Side-chain changes in a minibinder for GroES

The target is the co-chaperonin GroES from Wolinella succinogenes.

Target sequence: MNFKPLGQRVLVERLEEDTKTASGIIIPDNAKEKPLMGTVKALSEEVAKEGLLKAGSQVVFAKYSGTDVKLEGKEYLILKVEDLLGTIE

Starting binder: SRYASFRRFMDYLPELLEYVASQLRRRKRIREILRRLGYGYGRERERGNRLRFLFRGHSRVVDIPEDVSEEELRRILVRGFMEVMRLANQ

Computed backbone of the complex, before any changes:
């Protein structure tokens, strides 16, 4: 990844809900909702120094937060740290 | 400001609440399907039982029970976010 956010920003890839269990059982899709989570793919130096987020962090954010961007044919989301509610562990 | 941050959290709370509630319902449905199919489930540790609120360099972990009412879930989420804001203002 050659993208590096500046300031209080992170690059996030939204998570897709699994349609299968770890055992391979297909789960009905009738209650699927768009996730409010994503994985941090890149973060500014400023944010990294704060020590609360890193590449691989799973973050929760408001549904319409951030700015969509397409990098190398793949969709990402640029979020300000203030628009993150927290991380899932 | 702290007021603006709390206001923004409260504006987003209905979406967060519904998201967490739906994940709990989904987990229950998956667990029941596996049980009916005869899998002894080695229960995988499922992501999402702990939420770490972040605010101005502070964090606070909130544990989310699997069998929580939506009313109690709302109180848990509000209390957790208020606590992290309180810590940031000390």
């Amino acid at each position: 990844m050659n993208f590096k956010p500046l300031g209080q920003r992170v690059l996030v890839e939204r998570l897709e809900e699994d349609t299968k269990t770890a055992s391979g059982i297909i789960i009905p899709d009738n209650a699927k909702e768009k996730p409010l989570m994503g994985t941090v793919k890149a973060l500014s130096e400023e944010v990294a120094k704060e020590g609360l987020l890193k590449a691989g962090s799973q973050v929760v954010f408001a549904k319409y937060s951030g700015t969509d961007v397409k990098l190398e044919g793949k969709e990402y989301l640029i979020l300000k740290v203030e628009d993150l509610l927290g991380t899932i562990e | 400001s702290r007021y603006a941050s709390f206001r923004r959290f409260m504006d987003y709370l209905p979406e967060l609440l519904e998201y967490v509630a739906s994940q709990l319902r989904r987990r229950k449905r998956i667990r029941e399907i596996l049980r009916r199919l005869g899998y002894g489930y080695g229960r995988e540790r499922e992501r999402g039982n702990r939420l770490r609120f972040l605010f101005r360099g502070h964090s606070r972990v909130v544990d989310i029970p699997e069998d929580v009412s939506e009313e109690e879930l709302r109180r848990i989420l509000v209390r957790g976010f208020m606590e992290v804001m309180r810590l940031a203002n000390q």

Every structure here, and every verdict on whether a change strengthens, weakens or maintains binding, is computed rather than measured.

1. Could changing the binder's tyrosine 19 to isoleucine give it a tighter hold on the target? No, the predicted hold stays similar. On the binder's first helix, Tyr19 rests against the target's Pro35, Leu36 and Met37. Isoleucine keeps the latter two, and binder Gln23 now meets Met37, perhaps offsetting the loss. The starting design remains the incumbent, the best so far, on which each candidate is built.

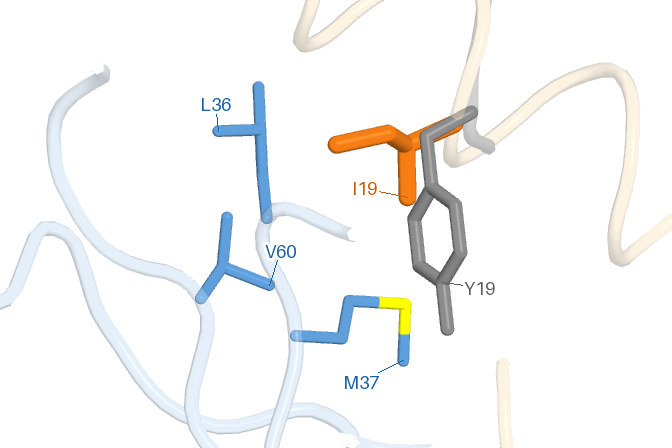
Tyrosine 19 to isoleucine near Leu36, Met37 and Val60, with the old side chain gray, the new one orange and target residues blue. Throughout, dashed lines are the polar contacts of just the one model drawn; the description keeps to bonds found in a majority of the models.

2. Compared with the incumbent, does the candidate with arginine 52 to proline bind better? No, predicted binding declines steeply. Arg52, on the binder's first strand, makes a backbone hydrogen bond with target Thr87 and a salt bridge with Glu89. Proline has neither a backbone NH nor a charge, so it probably undermines both, though this candidate has no reliable bound structure.

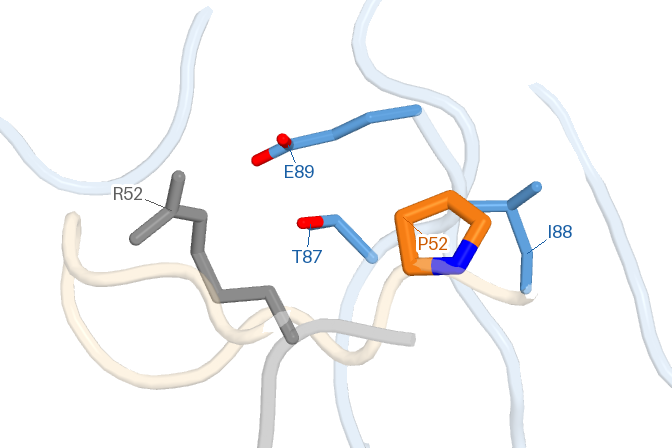
Arginine 52 to proline, overlaid on the earlier pose beside target Thr87, Ile88 and Glu89.

3. Would arginine 29 to leucine, together with arginine 52 to glutamine, make binding worse or better? Worse, by prediction. Binder Arg29, on the first helix, only grazes target Ile27, Pro28 and Asn30, whereas Arg52 pairs with the target's Glu89. Losing that salt bridge to neutral glutamine is a plausible cause, but the changes come together and their new contacts are uncertain.

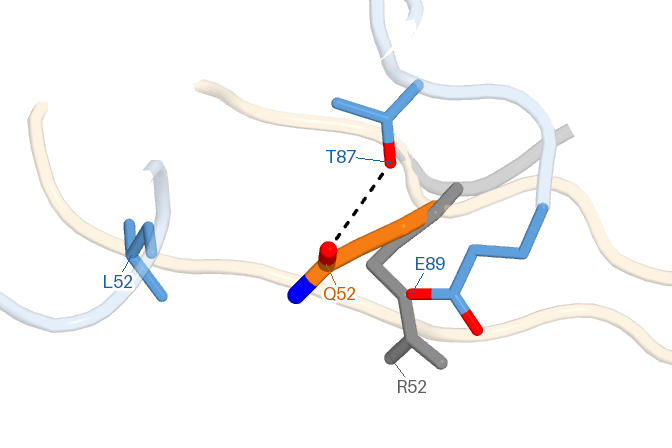
Arginine 52 to glutamine, with target Leu52, Thr87 and Glu89.

4. Could leucine 54 to arginine, with histidine 58 to phenylalanine, tighten the hold? No, the modelled hold is far looser. Leu54, on the binder's first strand, nestles against target Leu52, Leu53 and Gly86, while its backbone bonds to Leu85. Binder His58, on the second strand, just brushes Leu52. The candidate cannot be placed with confidence, but a charge would seem ill suited to that greasy patch; the phenylalanine may also contribute.

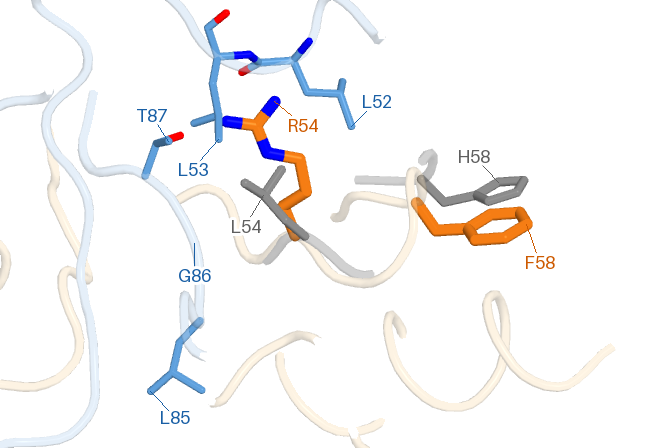
Leucine 54 to arginine and histidine 58 to phenylalanine, overlaid on the earlier pose near target Leu52, Leu53 and Gly86.

5. Does valine 61 to glutamate improve on the incumbent? No, computed binding declines. Val61, on the binder's second strand, lies at the fringe of target Glu89. The new arrangement is uncertain, but glutamate could repel that acid, or support the strand less well than the branched valine does.

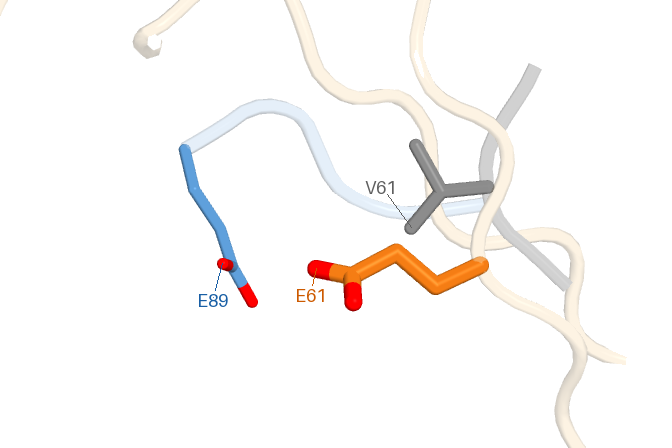
Valine 61 to glutamate, with target Glu89.

6. Suppose we change arginine 52 to lysine: is binding worse or better? Worse, the prediction says. Lysine keeps the positive charge on this strand, yet yields no dependable picture of the complex. Charge alone therefore seems insufficient: arginine's broad, flat tip may both lie against target Glu89 and hydrogen-bond to it better than lysine's single amine can.

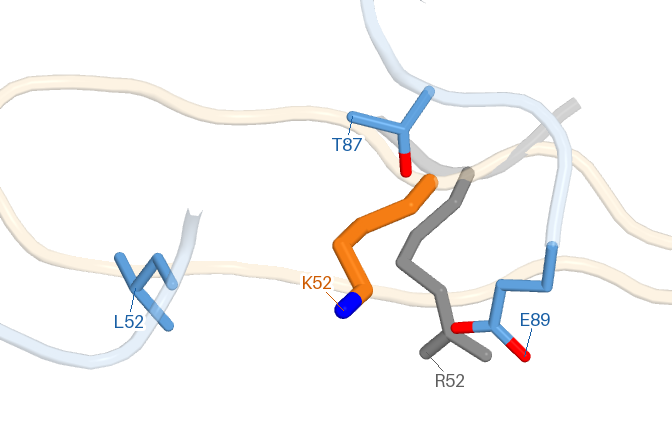
Arginine 52 to lysine, with target Leu52, Thr87 and Glu89.

7. Might glutamate 15 to aspartate, plus phenylalanine 53 to leucine, give a firmer grip? No, a looser one is expected. Glu15, on the binder's first helix, leans on target Lys63, and Phe53, on its first strand, skims target Leu85 and Gly86. Aspartate may be too short to reach the lysine, or leucine may support the fold less well. Without a trustworthy structure or separate changes, we cannot choose.

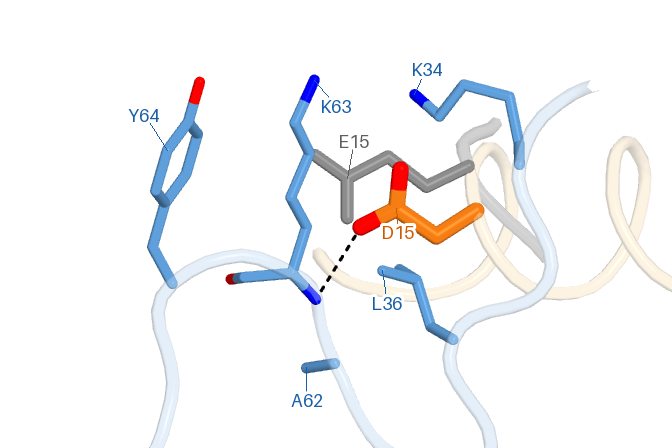
Glutamate 15 to aspartate, with target Leu36, Ala62 and Lys63.

8. Set against the incumbent, does tyrosine 12 to glutamate improve binding? No, predicted binding falls. Tyr12, on the binder's first helix, lies against target Ala62. Where glutamate would settle is unclear, but a charge beside that small nonpolar side chain could lose its surrounding water without gaining a partner.

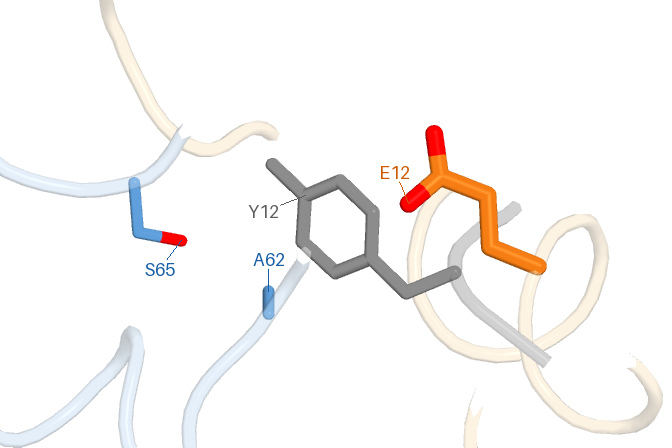
Tyrosine 12 to glutamate, with target Ala62 and Ser65.

9. Would leucine 16 to tyrosine, alongside glycine 57 to valine, leave the binder worse or better? Much worse, as computed. Leu16, on the binder's first helix, contacts target Leu85, while Gly57, in a binder loop, scarcely reaches target Leu52. Tyrosine might crowd a snug nonpolar contact, and valine might strain a turn that glycine makes easily. No credible placement emerges, and neither change can be blamed alone.

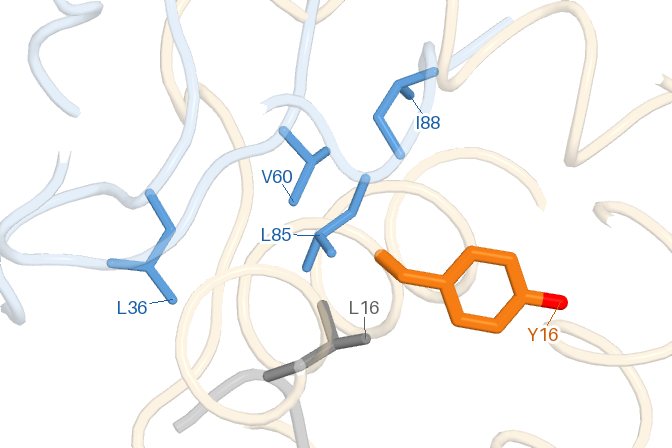
Leucine 16 to tyrosine, overlaid on the earlier pose among target Leu36, Val60, Leu85 and Ile88.

10. Could leucine 54 to glutamate strengthen the hold? No, the predicted hold is much weaker. Here the strand's leucine is replaced on its own, so the loss belongs to this position. The new contacts are unresolved, but target Leu52 and Leu53 offer a hydrocarbon surface, which presumably suits another leucine far better than a carboxylate.

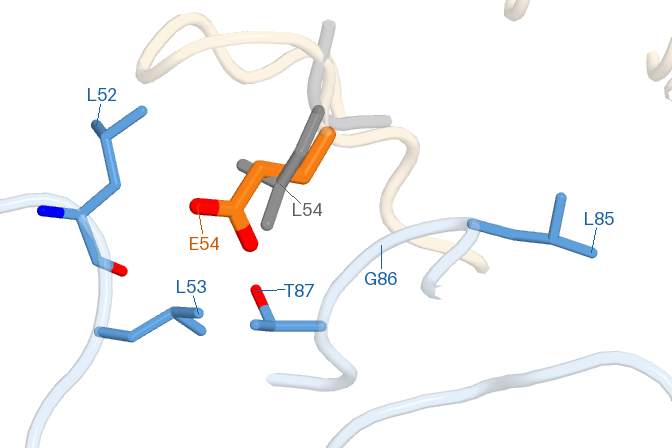
Leucine 54 to glutamate, overlaid on the earlier pose beside target Leu52, Leu53 and Gly86.

11. Does the candidate with tyrosine 12 to serine bind better than the incumbent? Yes, predicted binding improves greatly. The ring's contact with target Ala62 gives way to a hydrogen bond from serine to the backbone of target Lys63, and binder Phe9 gains a contact with target Leu85. A small, uncharged polar group may let the helix seat more comfortably than either tyrosine or glutamate does. This candidate becomes the incumbent.

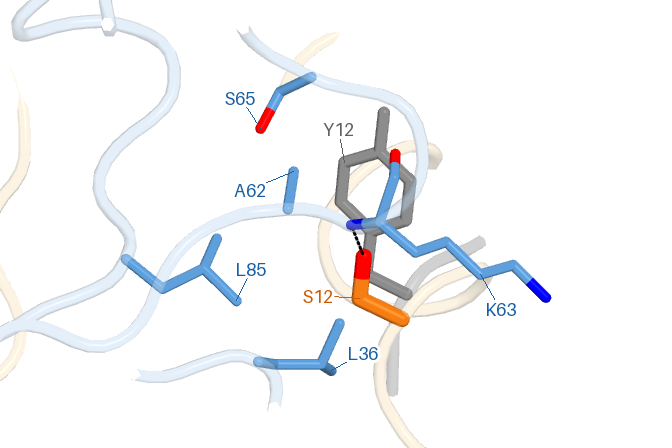
Tyrosine 12 to serine, with target Ala62, Lys63 and Leu85.

12. What about tyrosine 19 to isoleucine with phenylalanine 81 to tyrosine: worse or better? Better, in the prediction. In the incumbent, Tyr19 touches target Leu15, Glu33 and Met37. The binder now shifts, and Ile19 sits among target Pro35, Leu36, Met37 and Val60, a nonpolar patch suited to its branched hydrocarbon. Position 81, on the second helix, only grazes target Leu85 before and after. The isoleucine alone made little difference before Ser12 was present, so we cannot apportion the credit. Both changes are carried forward.

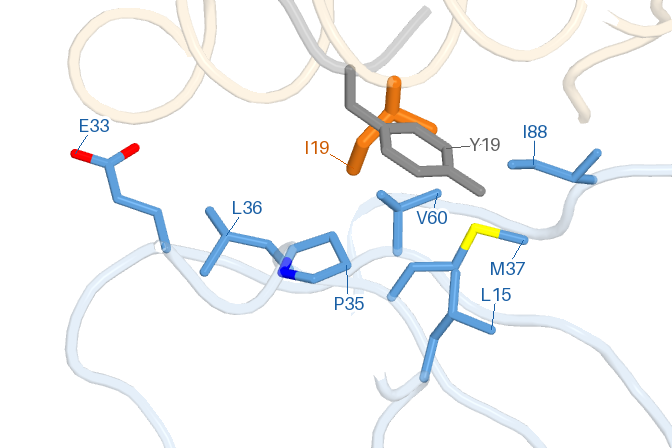
Tyrosine 19 to isoleucine, with target Leu15, Glu33, Pro35, Leu36, Met37 and Val60.

13. Could leucine 54 to proline, with glycine 57 to asparagine, secure a tighter hold? No, a far looser hold is predicted. Proline would probably disturb the strand's backbone bond to target Leu85 and give up leucine's packing against Leu52 and Leu53. The bound arrangement is in doubt, and losing the loop's flexible glycine may add to the cost.

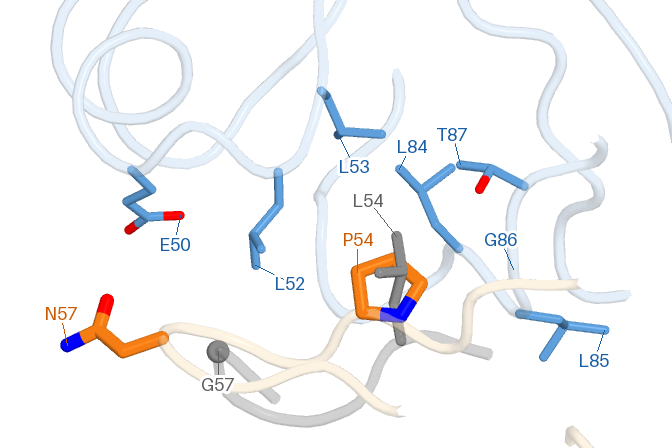
Leucine 54 to proline and glycine 57 to asparagine, with target Leu52, Leu53, Leu85 and Gly86.

14. On the present incumbent, does leucine 54 to glutamate improve binding? No, computed binding again drops sharply, leaving no convincing complex. The incumbent's Leu54 still lies on target Leu52, Leu53 and Gly86, and the gains elsewhere apparently cannot pay for putting an acid there.

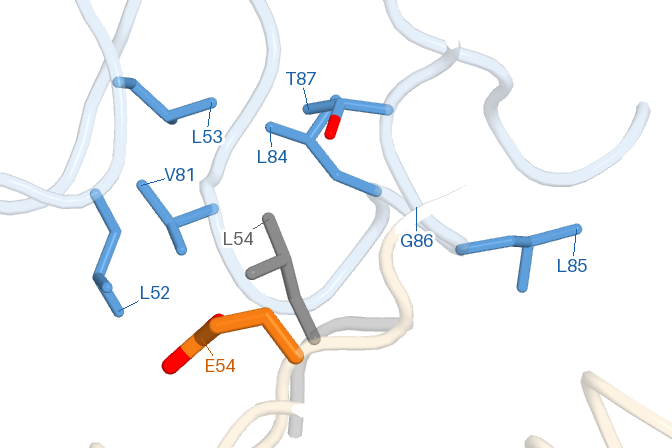
Leucine 54 to glutamate, with target Leu52, Leu53, Leu85 and Gly86.

15. Would asparagine 49 to isoleucine make binding worse or better? Better, as modelled. On the binder's first strand, a glancing contact with target Glu89 becomes an equally light one with Ile88. Elsewhere, binder Gln23 meets target Met37, and binder Arg27 hydrogen-bonds to the backbone of target Glu89. The isoleucine's own contact hardly explains the gain, though its preference for strands may steady this segment. The change joins the incumbent.

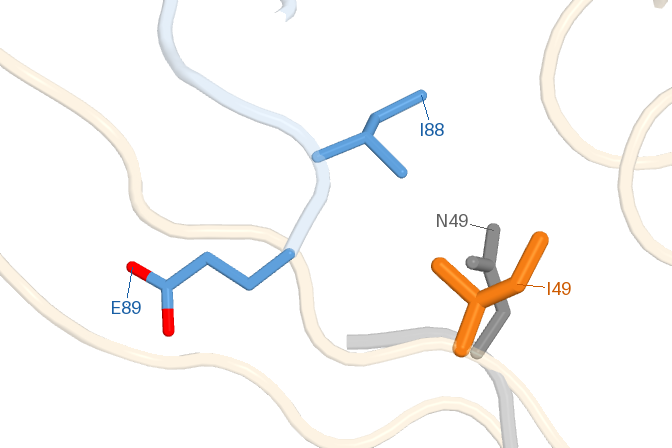
Asparagine 49 to isoleucine, with target Ile88 and Glu89.

16. Might returning serine 12 to tyrosine give a tighter hold now? No, the expected hold is looser. Tyrosine touches target Leu36, Val60, Phe61, Ala62 and Leu85 and hydrogen-bonds to the backbone of Phe61. Yet serine's bond to target Lys63 disappears, as does binder Leu16's contact with target Val60. The ring may wedge its neighbour away, so a residue that touches more need not make a better interface. Ser12 stays.

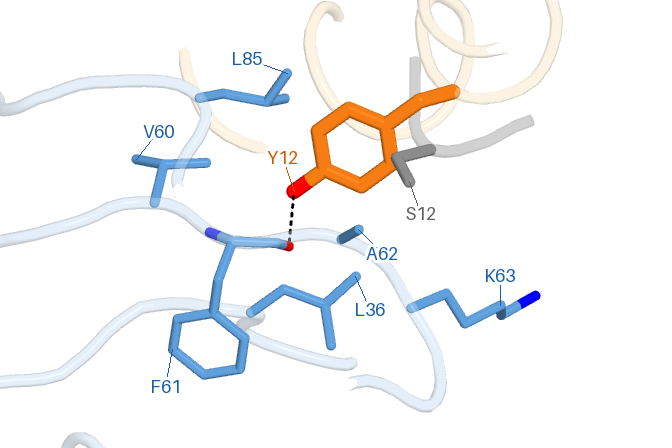
Serine 12 to tyrosine, with target Leu36, Val60, Phe61, Ala62, Lys63 and Leu85.

17. Does arginine 8 to glutamate, combined with serine 12 to glutamate, improve on the incumbent? No, predicted binding declines severely. Arg8, on the binder's first helix, rests on target Ala62 and forms a salt bridge with Asp83, while Ser12 bonds to the target backbone at Lys63. Neither glutamate keeps a lasting contact. The binder shifts, bringing its Ser1 to target Glu82 and its Arg2 to Ala62, but parting its Leu16 from Val60 and breaking its Arg50 salt bridge with Glu89. Repulsion from Asp83 and the lost serine bond could both contribute.

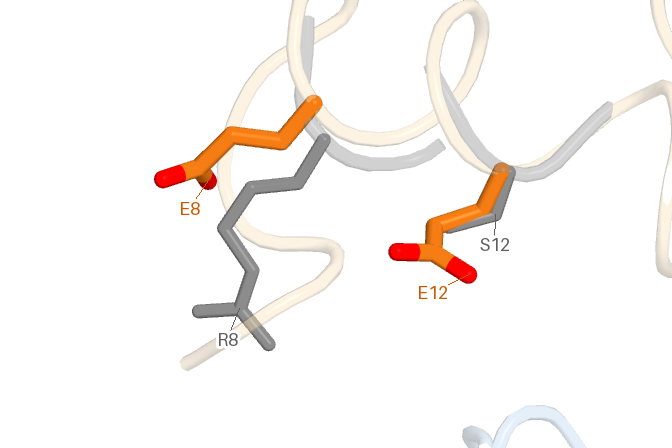
Arginine 8 to glutamate and serine 12 to glutamate, with the old binder overlaid on the new pose.

The best design overall is candidate 15, which is predicted to bind far better than the start. It carries tyrosine 12 to serine, tyrosine 19 to isoleucine, asparagine 49 to isoleucine and phenylalanine 81 to tyrosine.

Its sequence: SRYASFRRFMDSLPELLEIVASQLRRRKRIREILRRLGYGYGRERERGIRLRFLFRGHSRVVDIPEDVSEEELRRILVRGYMEVMRLANQ

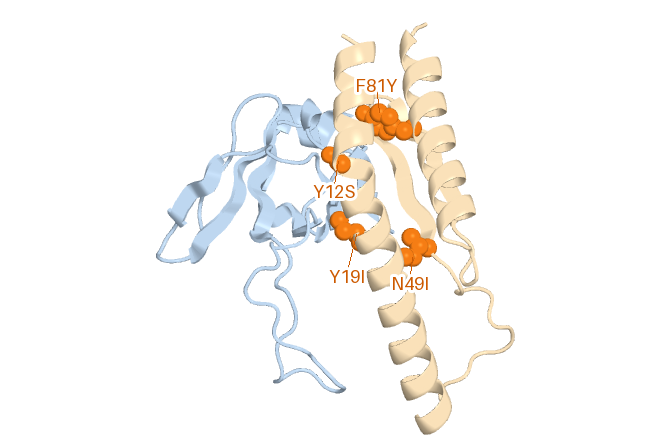
The whole final complex, with the target pale blue, the binder pale orange and side chains that differ from the start as orange spheres.

What, then, does this target want from a binder? The predictions favor a strand whose backbone pairs with the target's Glu89, Thr87 and Leu85 through binder positions 50, 52 and 54. Arginines at 50 and 52 complement Glu89, and leucine at 54 covers target Leu52 and Leu53. Isoleucine is preferred to asparagine at 49, perhaps for indirect reasons.

Along the binder's first helix, they favor a small hydrogen-bonding serine at 12 and nonpolar side chains at 16 and 19, with leucine meeting target Val60 and isoleucine the patch around Leu36 and Met37, although Ile19's benefit appears only alongside Ser12 and Tyr81. Binder Arg8 and Glu15 supply opposite charges to target Asp83 and Lys63, while Gln23 and Arg27 extend the helix's contact.

The predictions argue against proline in the pairing strand, a charge at 54, even lysine in place of Arg52, tyrosine or glutamate at 12, and an acid at 61, near the target's Glu89.